# Mutating a minibinder against UPF0122 protein XD80_1074

The target is UPF0122 protein XD80_1074 from Synergistales.

Target sequence: MDDDRLLKKIWLDRLYDIYGPLLTEKQREVFMLHHERDLSLSEIADSLGMSRQGVHDLFQRSRERLEELEDRIGCLERETRFAKALESVLHWCSGNGVTLPQELREDLEELAGFEGTGGTNRRNV

Starting binder: MSKEDIKEVIEKILNILIYAYFAGEMLKLMIEDVEKNGGELKEEQIELARIYFKKLYEVPENSSDPEENLKEMRKILKEYEEARKELLKN

The two are predicted to dock like this:
């Protein structure tokens, strides 16, 4: 099993959750069909009436754009650091007998990403 | 456990929530830029965003006071909004 490829795929999915609205409509469509829905580039080409090379280039530009936005803006890095800080705060509260109201604790845990990414689950609701 | 310890916990939580709110508002403004450009951000827009996101996440590093940080982050968002409009002028 190539764990680096799986981790890269998960990381790219998190980038899409944050920066997807900043991509072009075509970039979002190709990225979603290939990355989220696991269509092959040939299947996407057939579906959209494009050449396979055109789909490949569009997907690669989509990936590169997401990576560039994270390199420049760093929202995922910041989100990760804040999630760790929130975990430390929640751990401190537990260790010192501080009980947060349930709704607040649940909101903080969601912001920290304890339940994973909301973007990959948005289509189920 | 002291009242000051509880205050520090609340302040840390509030500062994280305040940052998350304003980071989201900045992303919404970037979405507006994409829409105005016909679907693509320009290099100068990305660089402007980089500068202001950096200012935003540095605010809690300079103060633990959520009220001061809220005011400063609101100012940063307003400055970003104005700088974006200036960048789009011919």
């Amino acid at each position: 099993m190539d764990d680096d490829r799986l981790l890269k795929k998960i990381w790219l999915d998190r980038l899409y959750d944050i920066y997807g609205p900043l991509l072009t409509e075509k970039q979002r469509e190709v990225f979603m069909l290939h990355h989220e829905r696991d269509l092959s580039l040939s299947e996407i080409a057939d579906s959209l009436g494009m050449s396979r090379q055109g789909v490949h280039d569009l997907f690669q530009r989509s990936r590169e754009r997401l990576e560039e936005l994270e390199d420049r803006i760093g929202c995922l890095e910041r989100e990760t650091r804040f999630a760790k800080a929130l975990e430390s705060v929640l751990h401190w509260c537990s260790g010192n007998g501080v009980t947060l109201p349930q709704e607040l604790r649940e909101d903080l845990e969601e912001l920290a990403g304890f339940e994973g990414t909301g973007g990959t689950n948005r289509r189920n609701v | 456990m002291s009242k000051e310890d509880i205050k520090e916990v609340i302040e840390k939580i509030l500062n994280i929530l305040i940052y998350a709110y304003f980071a989201g508002e900045m992303l919404k403004l970037m979405i507006e830029d994409v829409e105005k450009n016909g679907g693509e951000l320009k290099e100068e827009q990305i660089e402007l965003a980089r500068i202001y996101f950096k200012k935003l996440y540095e605010v809690p590093e300079n103060s633990s006071d959520p009220e001061e940080n809220l005011k400063e982050m609101r100012k940063i968002l307003k400055e970003y909004e104005e700088a974006r409009k200036e960048l789009l002028k011919n």

Every structure and binding outcome here is a computational prediction, and none comes from an assay.

1. The first candidate makes V9I, K42D and N62K in the starting binder, our initial template, and predicted affinity is essentially unchanged. I9 lies against target V89 and W92 just as valine does, and positions 42 and 62 make no stable contact. The template stays as it is until a candidate improves on it.

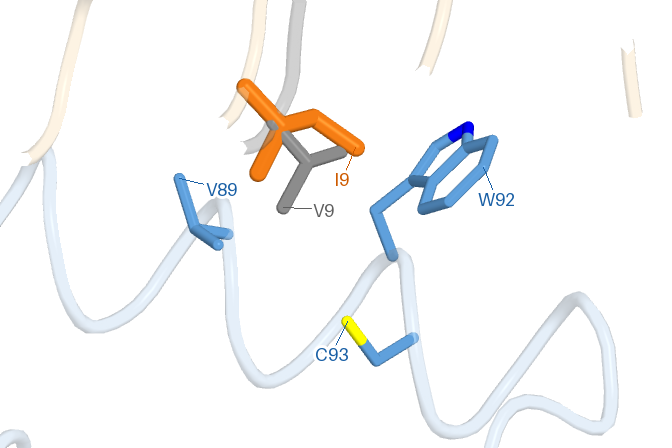
V9I beside target V89, W92 and C93, with the old side chain gray, the new one orange and target residues blue. The close-ups each come from a single predicted structure, whose polar contacts are dashed; some don't hold up in repeat predictions, and the text doesn't count them.

2. The combination M1V, E40K and E43K is predicted to be harmless. At the binder's N-terminus, V1 keeps target W92 and V98 and adds N96. K43 gives up a salt bridge to target R72 but also removes an acid from beside target E68, and the two effects may cancel.

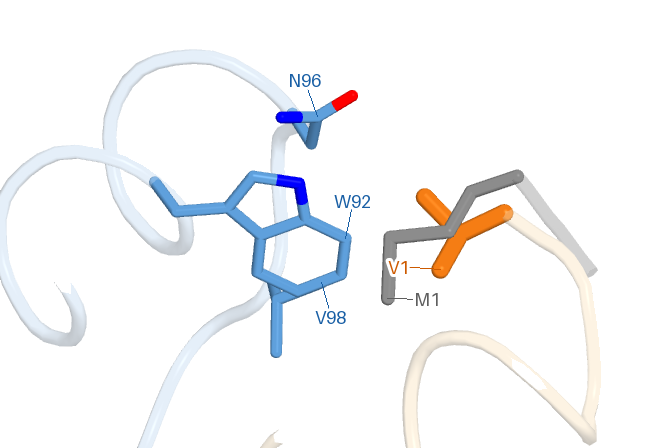
M1V with target W92, N96 and V98.

3. With K12T, E47F and E61Q, predicted affinity decreases sharply. The binder adopts a different pose, in which none of these positions holds the target. Gone are the packing of binder K12 on target V89 and the salt bridge from binder E47 to target R72, and either loss could be responsible.

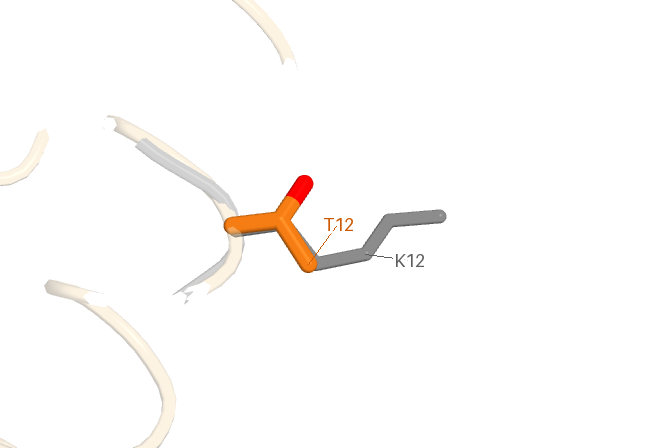
K12T, with the template binder overlaid on the candidate's pose and no target residue near enough to draw.

4. The modelled interface deteriorates with D5E, R50Q and F53H. In the binder's second helix, Q50 replaces a like-charge encounter with a hydrogen bond to target R72, which looks favorable. However, the smaller, more polar H53 keeps target I73 but loses C75, and E5 leaves target W92. The lost packing may outweigh the new bond.

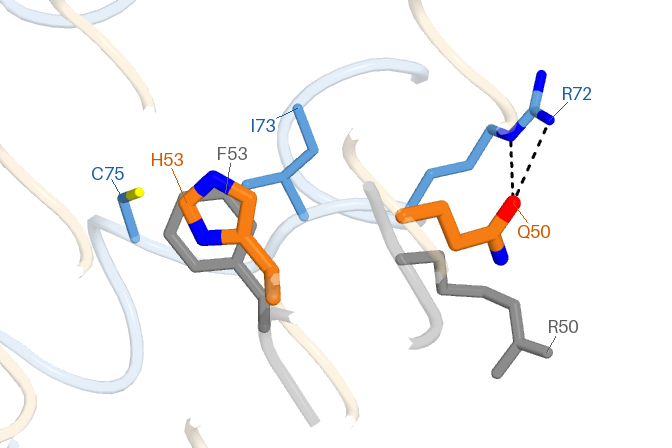
F53H and R50Q with target R72, I73 and C75.

5. Together, V34Y, I46Q and E61R are predicted to be very harmful. The binder shifts pose, its position 34 leaving target L22 and its position 46 leaving target R72. Plausibly tyrosine is too bulky for the valine's place, or glutamine too polar for the isoleucine's.

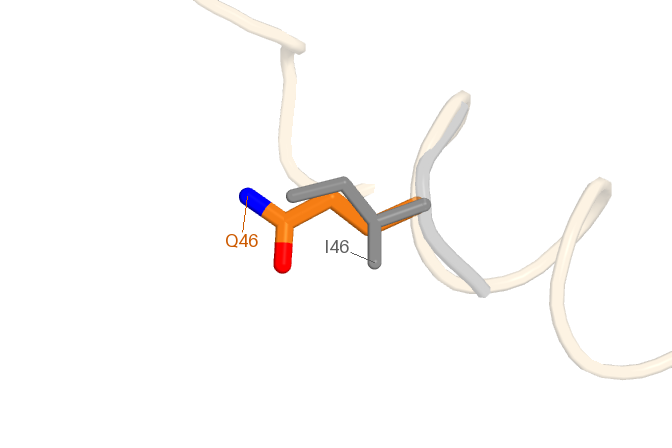
I46Q, with the template binder overlaid on the candidate's pose and no target residue near enough to draw.

6. Next come L17S, L27I and E47I, and predicted affinity decreases steeply. No reliable pose emerges, so only the old contacts offer clues. In the template, binder L17 meets target L111, binder L27 meets target Y19 and C75, and binder E47 pairs with target R72.

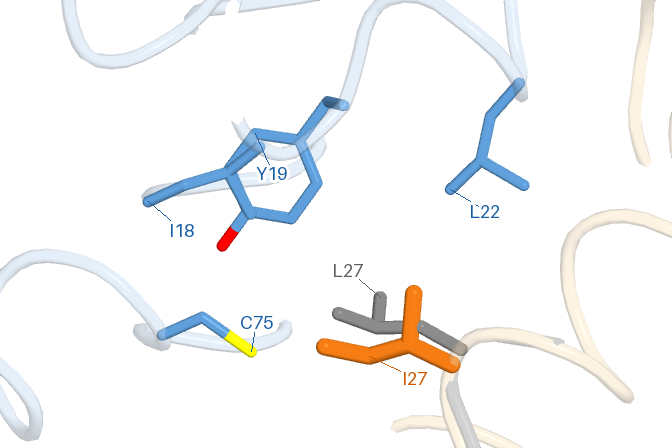
L27I superposed on the template's pose, with target I18, Y19, L22 and C75.

7. D5M, G39Y and R50D make the modelled interface deteriorate badly. M5 retains target W92, and Y39 gains packing on target L23 and T24. But D50 forms no salt bridge with target R72, binder E47 loses its own, and binder L41 loses a backbone hydrogen bond to target R65. Replacing the loop glycine may distort the backbone, or D50 may repel neighboring E47.

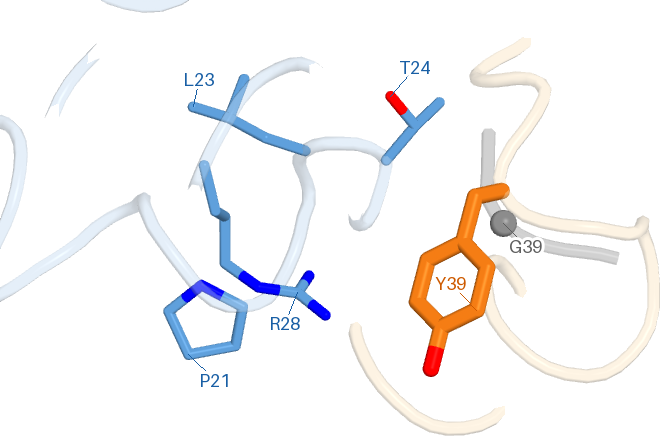
G39Y with target P21, L23, T24 and R28.

8. With A20F, I31V and K54Q, predicted affinity increases. Where alanine made no lasting contact, F20 reaches from the binder's first helix to target E79, F82 and L111, apparently filling a largely hydrophobic space. V31 preserves the contacts with target P21 and L22, and Q54 adds a hydrogen bond to target R78, which lysine's positive charge would suit less well. This candidate becomes the template, with all three mutations carried forward.

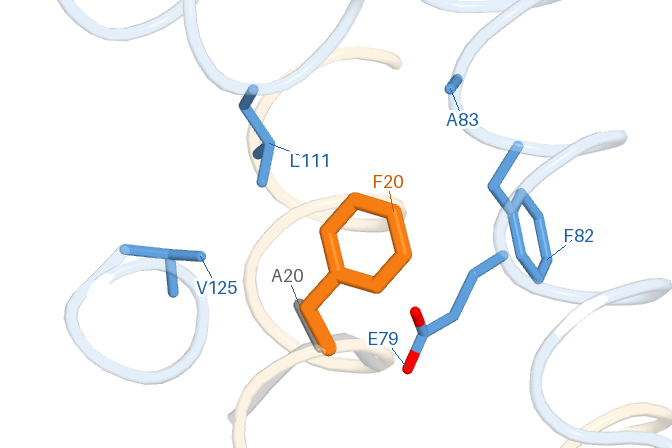
A20F with target E79, F82, A83, L111 and V125.

9. Introducing L27M, E43P and Q54G leaves predicted affinity about level. M27 trades target I18 and C75 for L22, P43 drops the salt bridge to target R72, and G54 drops the hydrogen bond to target R78. Those polar contacts seem dispensable, although binder E40 may compensate by engaging target Q27 and R65.

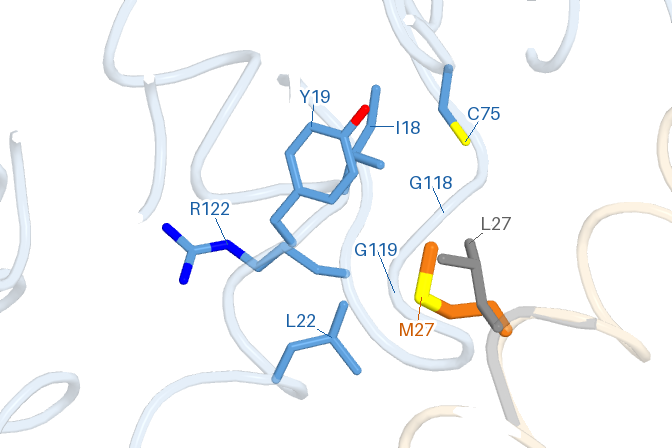
L27M with target I18, Y19, L22, C75 and nearby residues.

10. The set F20M, R50K and F53T is predicted to be harmful. M20 keeps target F82 but loses E79 and L111, while K50 rests against target R72. T53 gains a hydrogen bond to target R78 but loses C75. Removing two aromatic rings probably leaves the interface less well filled.

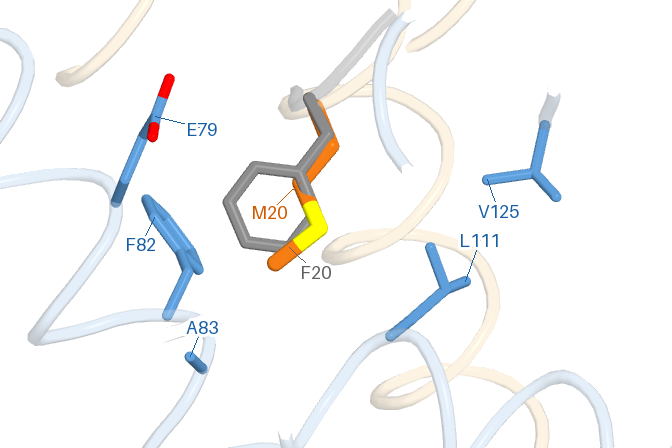
F20M with target E79, F82, A83, L111 and V125.

11. Predicted affinity decreases greatly with V31M, E47K and Y57D. M31 keeps target P21 and L22, but K47 puts a positive charge where the salt bridge to target R72 was. D57 pairs with target R78, at the price of the tyrosine's packing on target F82 and hydrogen bond to R81. The charge reversal and the lost ring are both likely costs.

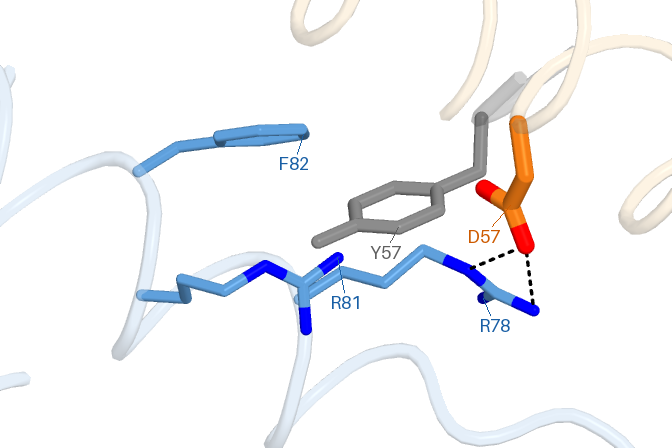
Y57D with target R78, R81 and F82.

12. G24A, M30Y and V34A are predicted to be severely harmful. The candidate has no dependable pose, so any explanation is tentative. In the template, binder M30 and V34 both cover target L22, and M30 also reaches target I73. Enlarging one and shrinking the other may spoil that fit, or position 24 may lack room for a methyl group.

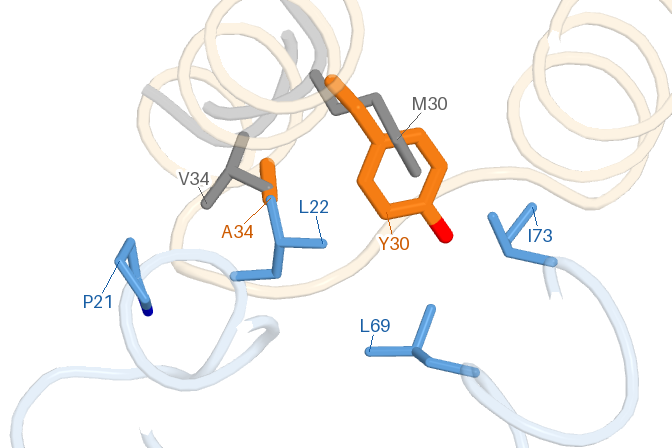
M30Y and V34A superposed on the template's pose, with target P21, L22, L69 and I73.

13. On making F20W, F53L and Q54H, the modelled interface deteriorates. The larger W20 loses target E79 but adds A83 and L86, and H54 preserves the hydrogen bond to target R78. L53 keeps target C75 but loses I73, as does binder M30. Like histidine and threonine, leucine fails to span both I73 and C75, which suggests that phenylalanine's shape matters at 53.

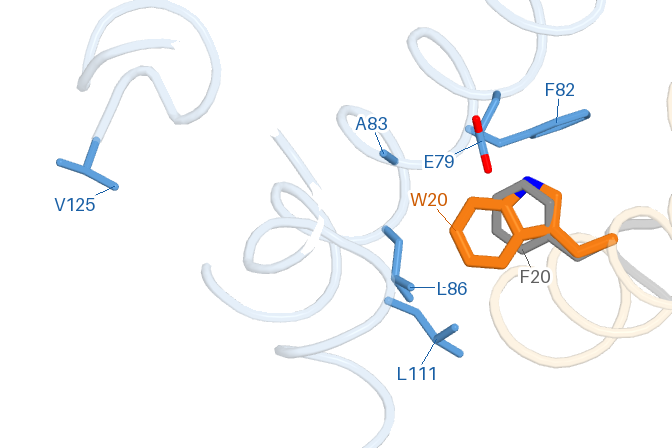
F20W with target E79, F82, A83, L86, L111 and V125.

14. The mutations M1P, A23R and E44D are predicted to be helpful. P1 keeps target W92 but not V98, and D44 makes no stable contact. Unlike the alanine, R23 reaches the target, laying its long side chain on C75 and forming a salt bridge with E79. That is the likeliest source of the gain, though it is never tested alone. Binder E40 also engages target Q27 and R65, while binder L27 loses its packing. This candidate is the new template.

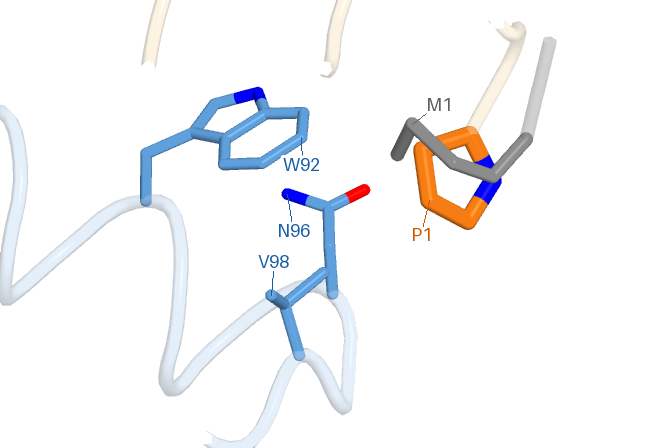
M1P with target W92, N96 and V98.

15. With Y19L, L41Y and E43L, predicted affinity decreases. Binder L19 still touches target F82. Y41 packs against target R65 and L69 and hydrogen-bonds to E68, but position 41 loses its backbone bond to R65. Both binder salt bridges to target R72, from positions 43 and 47, disappear. Since earlier candidates tolerate losing the one from 43, the loss from E47 or the rearranged loop seems the likelier cause.

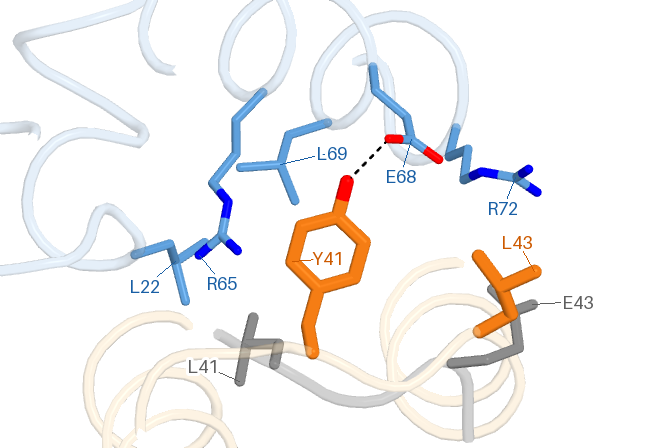
L41Y and E43L with target L22, R65, E68, L69 and R72.

16. The modelled interface holds steady with L14T, E43D and R50A. T14 makes no stable contact, and D43 keeps the salt bridge to target R72 while adding a backbone hydrogen bond. A50 removes a positive charge from beside R72 with no net benefit, so that apparent repulsion may matter little.

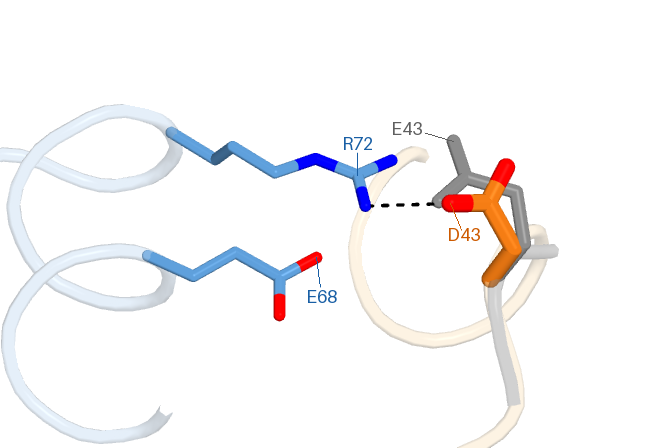
E43D with target E68 and R72.

17. P1I, I16M and L27V are predicted to be harmful. I1 adds target N96, M16 adds target A85, and V27 meets target P21. Elsewhere, binder R23 loses target C75, and binder V31 and V34 both come off target L22. A β-branched residue at 27 may unsettle this stretch of helix, which would fit isoleucine appearing in a poor candidate and methionine in a neutral one.

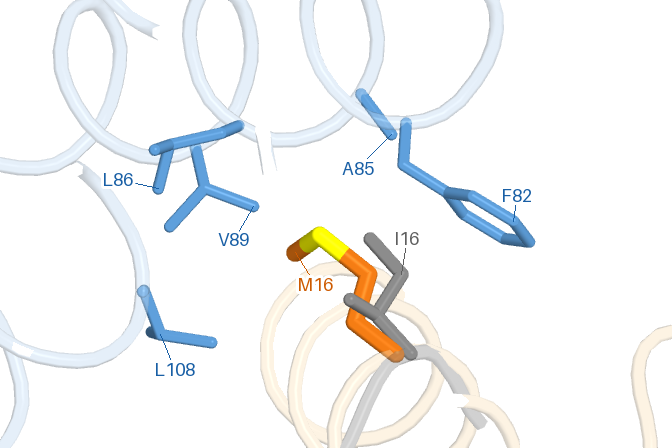
I16M with target F82, A85, L86, V89 and L108.

The best design overall is candidate 14, which has a confidently modelled interface and higher predicted affinity than the start. It carries M1P, A20F, A23R, I31V, E44D and K54Q.

Final binder: PSKEDIKEVIEKILNILIYFYFRGEMLKLMVEDVEKNGGELKEDQIELARIYFQKLYEVPENSSDPEENLKEMRKILKEYEEARKELLKN

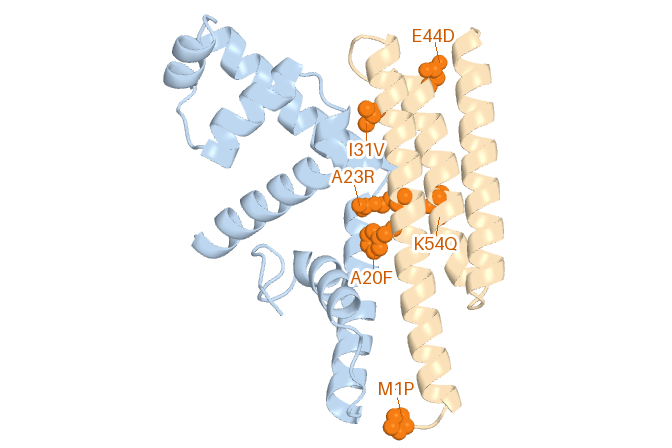
The final complex, with the target pale blue, the binder pale orange and side chains that differ from the start as orange spheres.

For this target, the predictions favor a long hydrophobic face on the binder's first helix. Binder V9, I13, I16 and L17 cover target W92, V89, L86, F82 and L108, and phenylalanine suits position 20, against target F82 and L111. Further along, medium-sized nonpolar side chains at binder 30, 31 and 34 cover target P21, L22 and I73. On the second helix, the models prefer phenylalanine at 53, across target I73 and C75, and tyrosine at 57, beside target R78, R81 and F82.

The favored charge pairs are binder R23 with target E79 and binder E47 with target R72. Every candidate that loses the E47 bridge fares worse, whereas binder positions 43 and 54 are more forgiving. Because mutations come in groups, these preferences remain inferences. The predictions argue against replacing the rings at binder 20, 53 and 57, removing the acid at 47, resizing V34, placing a β-branched residue at 27, or adding bulk to the loop at 39 and 41.